The target is the nitrogen fixation protein NifZ.

Target sequence: MESRWDFGAAVRVVRNVRNDGTYPGMDTGMLLVRRGSVGTVVDIGTFLQDQIIYSVHFLDIDRIVGCREEELIDIADEWTPSRFETRERVAVTAALSVGGEVLVPRGAMGEILKVIRDDRAGVLYHVHFDCLPGRPLGVPEASLRPLVRYGEEAIDG

Starting minibinder: MRKIKRFLSVYDFKTGDSIFFFADNEEELKEFGKEYIKYLKEKYPDFEELLKNLVFDFIKIED

Co-folded model of the target and the binder:
């Protein structure tokens, strides 16, 4: 068997994994594990056609989630992720002025349209804010926070 | 990142592409914008049509 990882390997998931309806006890479409999460391989499955599926135990949320090989990297690999992916909903953590006028208030919500990597500044995003229809704005990653559908922020609130 | 407080975003709404310029003050950002326009004028025969698709946003993060 030519699996990239063995039982007990520490891995990081690089995409959000949502319930397609097969994970019991959760509604279809709910987020099972957020990208960037670290887990341990606890089982390895092989589909006869084309893919190895890893069962990965994510301790911080106490779930075992099936992940495809291409959805995982070794924990030692460089992870230079965007915190967010396209279509993800976010909120800005500070007001944004454009040309001296505040167009986007602190806390405004929007949708990620594009992930932009700048060699010097890191990750930025084009965000389509609900309050600014039709006019995406560039926003540095540090000025955004997730709108959490599961996890610590919802639990803390 | 606390050190990104101001930047110029040049967005091409026809292609969806962006270029960003970073500086500590608005005057430097304006100079970057002028230099970029000059670059586009020198590089592209259809500069005037290209310019019509560009949005220059001088963005400040108000924290």
């Amino acid at each position: 068997m030519e699996s990239r990882w063995d039982f007990g390997a520490a891995v990081r998931v690089v995409r959000n994994v949502r319930n397609d309806g097969t994970y019991p006890g959760m509604d279809t479409g709910m987020l099972l594990v957020r990208r960037g999460s670290v887990g341990t391989v606890v089982d390895i499955g092989t589909f006869l056609q084309d893919q190895i599926i890893y069962s990965v135990h994510f301790l911080d949320i106490d779930r075992i989630v099936g992940c495809r090989e291409e959805e995982l990297i070794d924990i030692a690999d460089e992870w230079t992720p965007s915190r967010f992916e396209t279509r993800e909903r976010v909120a800005v953590t500070a007001a944004l002025s454009v040309g001296g006028e505040v167009l986007v208030p602190r806390g405004a919500m929007g949708e990620i349209l594009k992930v932009i990597r700048d060699d010097r500044a890191g990750v930025l995003y084009h965000v389509h804010f609900d309050c600014l229809p039709g006019r995406p704005l560039g926003v540095p990653e540090a000025s955004l926070r997730p709108l959490v559908r599961y996890g610590e922020e919802a639990i803390d609130g | 990142m606390r050190k990104i407080k101001r930047f110029l975003s040049v967005y091409d709404f026809k292609t969806g592409d962006s270029i960003f310029f970073f500086a500590d003050n608005e005057e430097e950002l304006k100079e970057f914008g002028k230099e970029y326009i000059k670059y586009l004028k020198e590089k592209y025969p259809d500069f005037e049509e290209l310019l019509k698709n560009l949005v220059f946003d001088f963005i400040k993060i108000e924290d």

All structures and binding effects here come from computation, not from measurement.

Round 1 makes the binder mutations F22R and D63L. F22 rests against target D118 and A121, while D63 only grazes target A94 and R106. The variant is predicted to bind far worse, so the starting design remains the current lead. No reliable complex emerges; losing the aromatic ring at 22 is one possible cause.

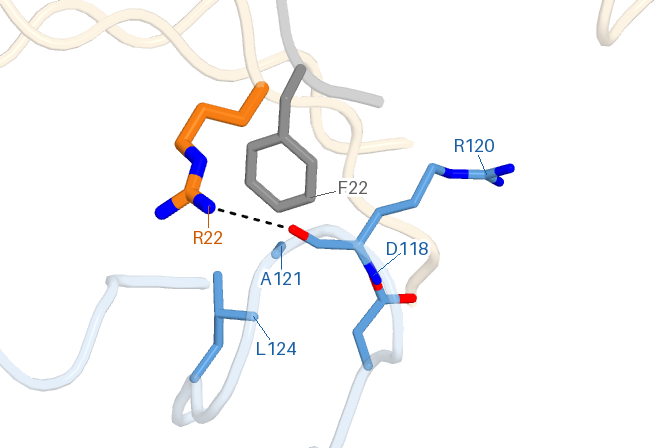
F22R near target D118, R120, A121 and L124, with the old side chain gray, the new one orange and target residues blue. Only one of the repeated predictions is pictured each time, with dashes for its possible hydrogen bonds; a bond that most other predictions lack is treated as absent in the text.

Round 2 tries I61M and E62L on the binder's third strand. I61 touches target P140; E62 pairs with the target backbone at A95 and hydrogen-bonds to S97. Together they are expected to hurt, and both are dropped. M61 additionally reaches target L96, while L62 keeps the backbone pairing but loses the S97 bond. That loss or methionine's greater flexibility may be responsible.

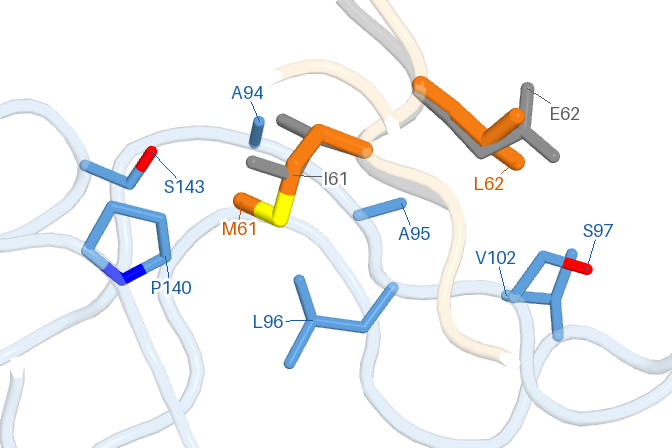
I61M and E62L beside target A95, L96, S97 and P140.

Round 3 pairs D17W with I59L. D17, on the second strand, forms a salt bridge with target K114, and I59 lies loosely near target V98 and L137. This design is predicted to bind worse and is set aside. L59 settles against V98 and L137, but binder Y11 leaves target P136, and W17 cannot replace the charge pair, which is probably the larger cost.

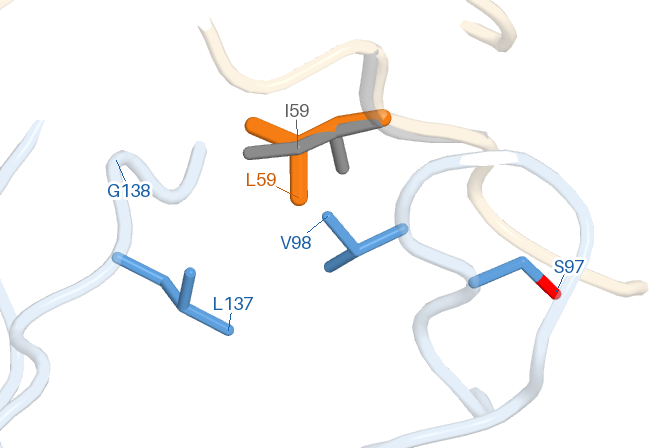
I59L among target S97, V98, L137 and G138.

Round 4 combines F7Y, Y11I, D57Y and I59L. On the first strand, F7 contacts target G138 and P140, and Y11 contacts H126 and P136. D57 touches target V98 and forms a salt bridge with R135; I59 is only loosely engaged. The set is expected to hurt, leaving the lead unchanged. Y7 gains a hydrogen bond to the target backbone at G138, Y57 meets L137 and L59 meets V98. The losses seem to outweigh this: the salt bridge, most contact at 11, and binder F58's backbone bond to target G99.

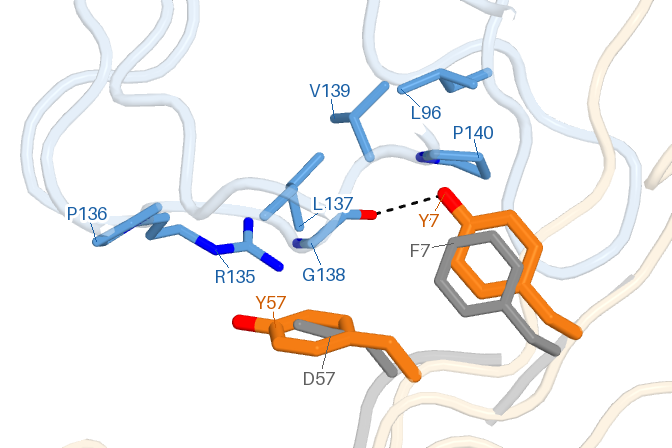
D57Y and F7Y along target R135, L137, G138 and P140.

Round 5 tests R2I with F7Y. R2, in the N-terminal loop, has no lasting target contact, and F7 lies against target G138 and P140. The pair is predicted to bind better and becomes the current lead. Y7 keeps the ring contacts and hydrogen-bonds to the G138 backbone. I2 skims target R120 and A121, and binder M1 now meets A121. The added hydroxyl plausibly helps, though the loop may contribute too.

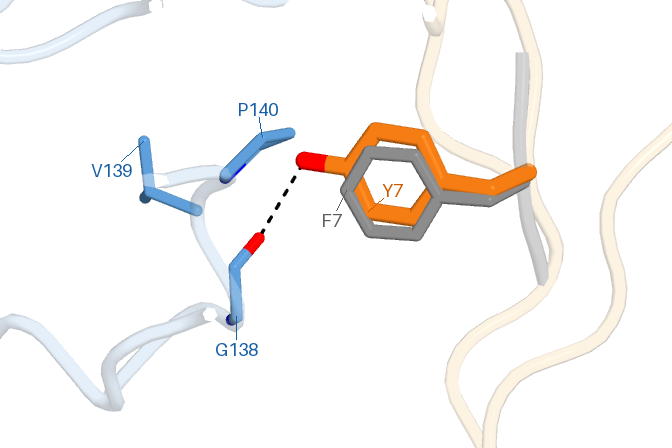
F7Y beside target G138, V139 and P140.

Round 6 introduces M1W and F22K. M1 touches target A121 and G122, while F22 covers target D118, A121 and L124. The mutations are expected to hurt and are not kept. W1 retains only A121, and K22 finds no stable partner. As in round 1, a positive charge seems a poor substitute for the ring, despite the acidic D118 nearby.

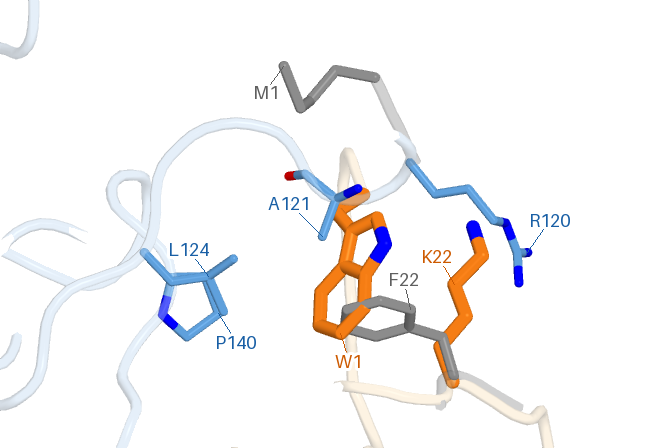
M1W and F22K near target R120, A121 and L124, with the old binder overlaid on the new pose.

Round 7 makes Y7Q, Y11F, G16N and I59L. Y7 engages target G138 and P140, Y11 touches target H126, G16's backbone bonds to target K114, and I59 makes only glancing contacts. The result is predicted to bind far worse, and the lead stands. Q7 preserves the G138 hydrogen bond but loses the ring's packing, while contacts at the other positions are unchanged. This suggests that the hydrogen bond alone is not enough at 7.

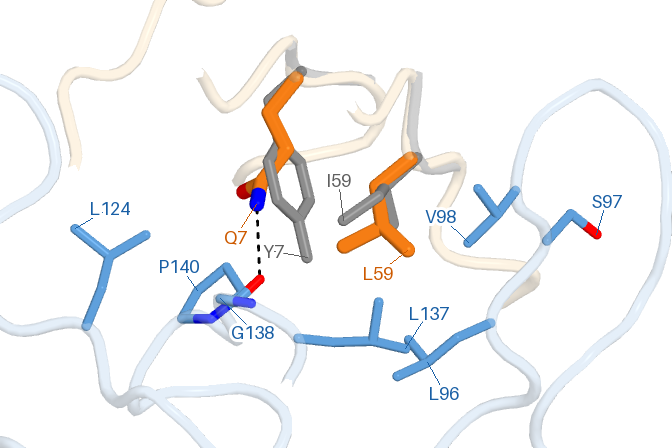
I59L and Y7Q near target V98, L137, G138 and P140.

Round 8 alters the N-terminal loop with M1L and I4P. M1 sits against target A121 and G122, and I4 against target A121 and P140. These mutations are expected to help, and both enter the current lead. The new residues keep the same partners, and binder E62 loses its packing against target S97, so the contacts do not explain the gain. Proline may stiffen the loop in a useful shape.

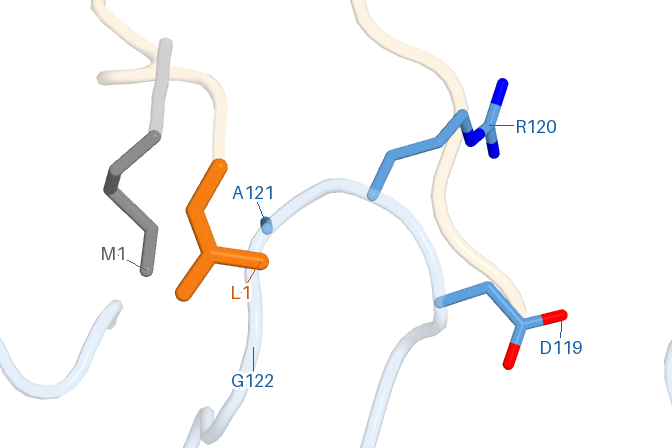
M1L near target R120, A121 and G122, with the old binder overlaid on the new pose.

Round 9 tries Y7L and I61L. Y7 bonds to target G138 and leans on G138 and P140; I61 contacts target L96 and P140. Predicted to bind worse, the variant is discarded. L61 adds target A94 and some packing appears elsewhere, but L7 loses the hydrogen bond and scarcely reaches the target. Leucine probably lacks both the length and the polar tip that suit this spot.

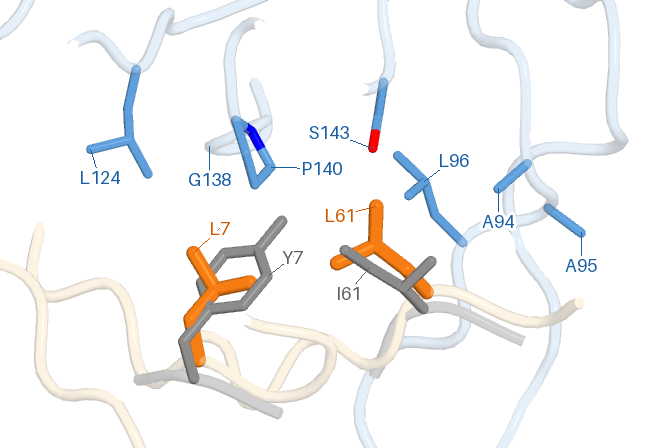
I61L and Y7L among target A94, L96, L124, G138 and P140.

Round 10 changes the second strand with D17A and F20L. D17 pairs with target K114, while F20 lies across target I116, L124 and G138 and has a backbone hydrogen bond with R120. The pair is expected to hurt badly and is dropped. The salt bridge disappears, L20 holds only L124, and binder S18 loses its hydrogen bond to target H126. The smaller side chains appear to loosen much of this strand's hold.

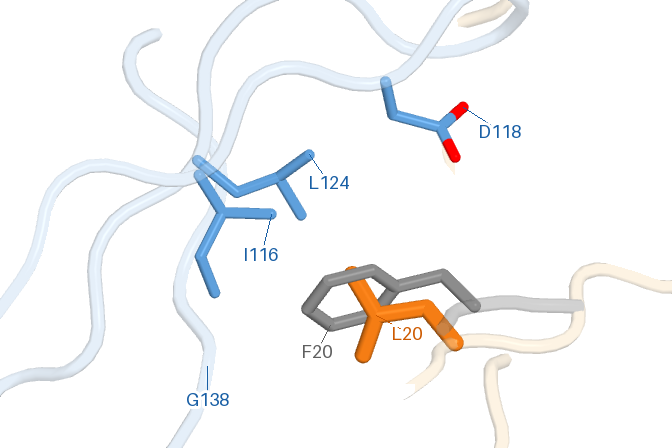
F20L facing target I116, D118, L124 and G138.

Round 11 brings in I59Q and E62M. In the current lead, I59 contacts target L137, and E62 bonds to target A95 and S97. This design is predicted to bind far worse, so neither is kept. Its placement is too uncertain to read contacts from, though a polar glutamine may sit poorly against the hydrophobic L137.

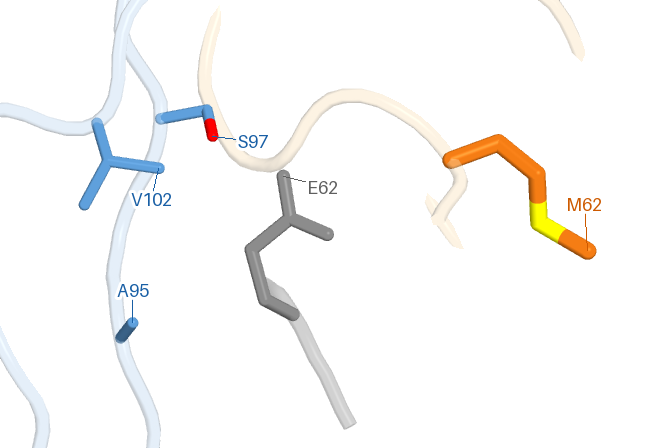
E62M near target A95, S97 and V102, with the variant overlaid on the earlier design's pose.

Round 12 combines I2V, G16E, D57K and K60E. I2, G16 and K60 make backbone hydrogen bonds to target R120, K114 and S97 respectively, and D57 pairs with target R135. The combination is expected to hurt greatly, and the lead stays. There is no dependable bound structure. Repulsion between K57 and target R135 is a reasonable suspect, but it is not tested alone.

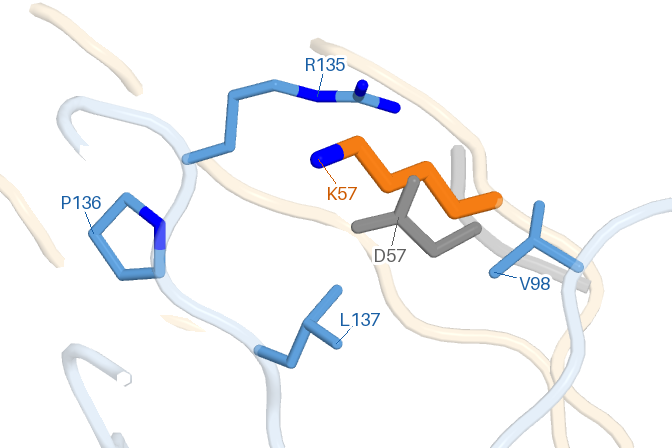
D57K near target V98, R135, P136 and L137.

Round 13 tests L1K and K60E. L1 rests on target A121 and G122, and K60 pairs backbone to backbone with target S97. The variant is predicted to bind worse and is left behind. E60 keeps the backbone bond and binder Y11 regains target P136, but K1 loses A121. That small nonpolar patch may prefer leucine to a charged residue.

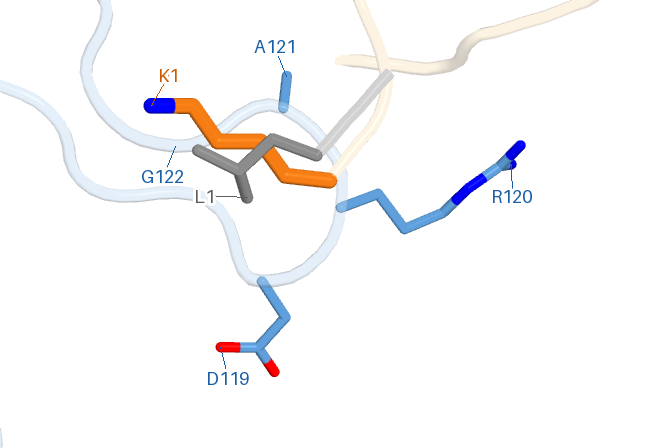
L1K beside target D119, R120, A121 and G122.

Round 14 makes S9Q, F22Y, K60E and E62L. S9 has no persistent contact, and F22 touches target D118, R120 and A121. K60 and E62 pair with the target backbone at S97 and A95, with E62 also bonding to S97. The set is expected to help and becomes the current lead. Q9 hydrogen-bonds to the target backbone at P136 and G138 and touches L137. Y22 adds a hydrogen bond to D118, L62 trades its S97 bond for packing, and both backbone pairings persist, although binder L1 and Y7 lose some packing. Since K60E and E62L each appeared in losing variants, the new bonds at 9 and 22 are the likelier source of the gain.

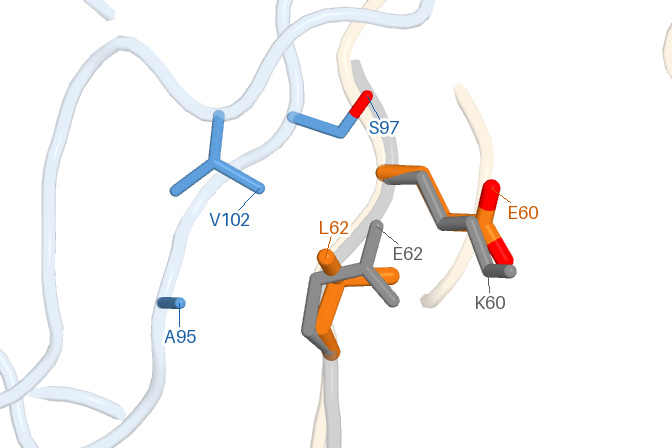
E62L and K60E alongside target A95, S97 and V102.

Round 15 tries F20D, Y22F, D57P and F58M. F20 contacts target I116 and G138, Y22 bonds to target D118, D57 pairs with target R135, and F58 bonds to the target backbone at G99. The design is predicted to bind far worse and is rejected. No trustworthy pose results, but chemistry offers several explanations: D20 puts charge by a hydrophobic patch, F22 lacks the hydroxyl, and P57 removes a charge partner and may distort the strand.

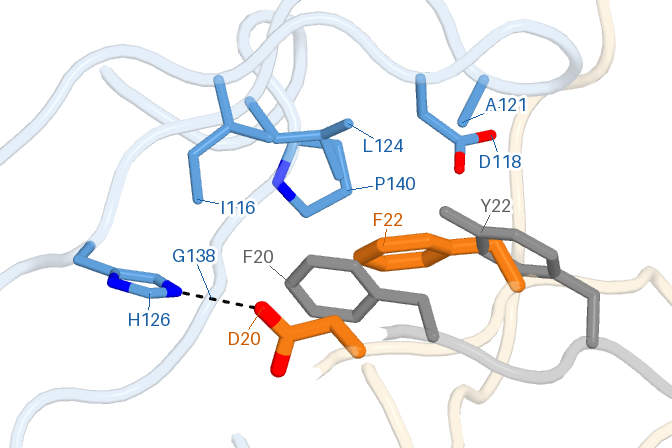
Y22F and F20D near target I116, D118, A121 and L124.

Round 16 applies the reversions Q9S and E60K. Q9 bonds to target P136 and G138, and E60 to the target backbone at S97. Reverting is expected to hurt, so Q9 and E60 stay. K60 keeps its backbone bond, whereas S9 no longer reaches the target, and contacts gained elsewhere apparently do not compensate. This supports a role for glutamine's reach, without excluding a charge effect at 60.

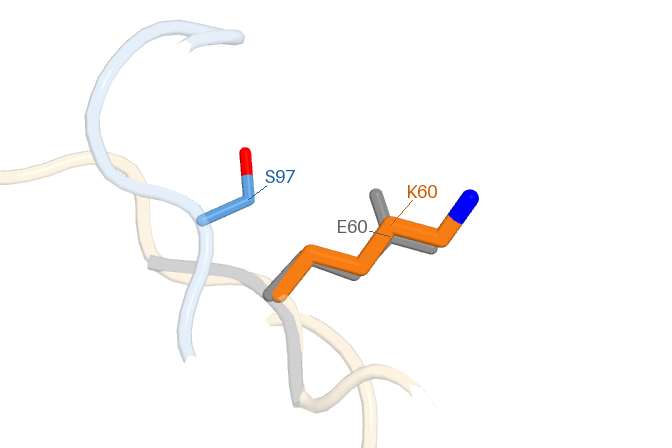
E60K next to target S97.

Round 17 pairs D17P with E60I. D17 holds the salt bridge to target K114, and E60 the backbone bond to target S97. The variant is predicted to bind worse, and the lead is retained. I60 keeps its bond and binder Q9 gains one to target H126, but P17 hardly meets K114. As with tryptophan and alanine at 17, the missing charge is a likely cause.

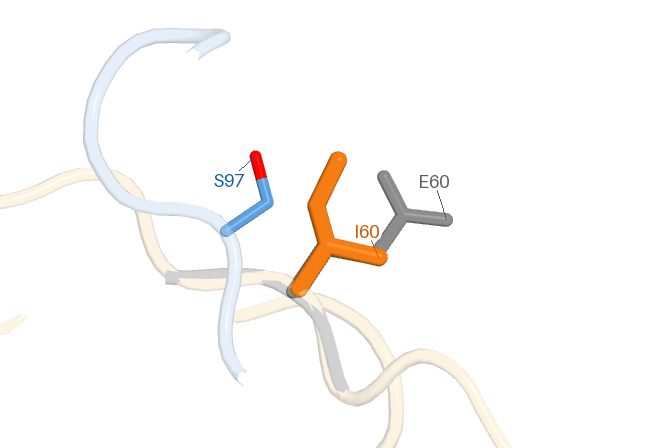
E60I next to target S97.

Round 18 combines P4Y, Y22W, V55Y and D57V. P4 touches target A121 and P140, Y22 bonds to target D118, V55 brushes target R135, and D57 pairs with R135 while contacting V98 and L137. These mutations are expected to hurt severely, and none is kept. W22 preserves the D118 bond and adds target L124, and Y55 bonds to R135. However, Y4 and V57 largely lose contact, and binder I2 stops packing against target R120. A disturbed loop and the lost salt bridge probably outweigh the gains.

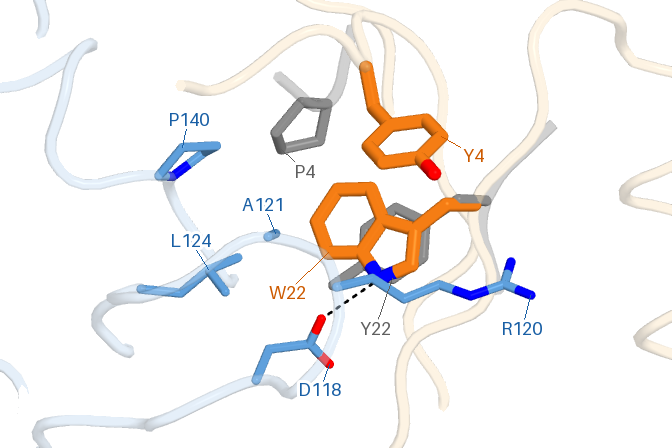
Y22W and P4Y near target D118, R120, A121, L124 and P140.

The best design is the round 14 lead, which carries M1L, R2I, I4P, F7Y, S9Q, F22Y, K60E and E62L. It is predicted to bind far better than the start, with a confidently modelled interface.

Final sequence: LIKPKRYLQVYDFKTGDSIFFYADNEEELKEFGKEYIKYLKEKYPDFEELLKNLVFDFIEILD

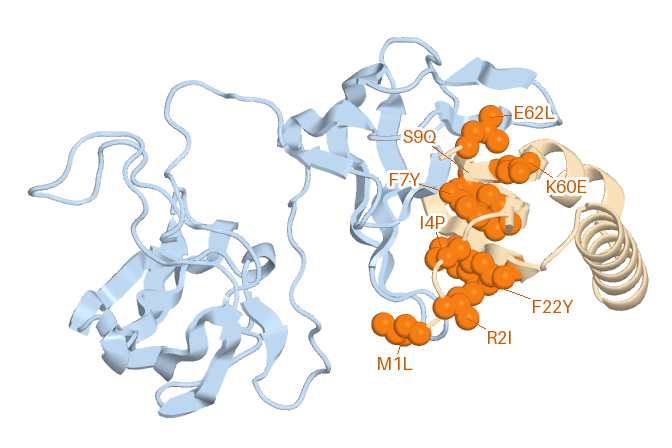
The final complex, with the target pale blue, the binder pale orange and side chains that differ from the start as orange spheres.

Against NifZ, the predictions favor a binder strand whose backbone at 58, 60 and 62 pairs with target G99, S97 and A95, with isoleucines at 59 and 61 covering target L137, L96 and P140. They favor side chains long enough to hydrogen-bond to the target backbone around G138, here Y7 and Q9. On the second strand they favor aromatic rings: F20 against target I116, and Y22 bonding to target D118. Aspartates at 17 and 57 complement target K114 and R135, Y11 and S18 engage target H126, and a nonpolar loop of L1, I2 and P4 lies along target R120 to G122.

Because the mutations always come in groups, each preference is an inference. The predictions argue against removing either aspartate, giving up the rings at 7, 11, 20 or 22, and placing charge at 1, 20 or 22, even when new contacts appear elsewhere.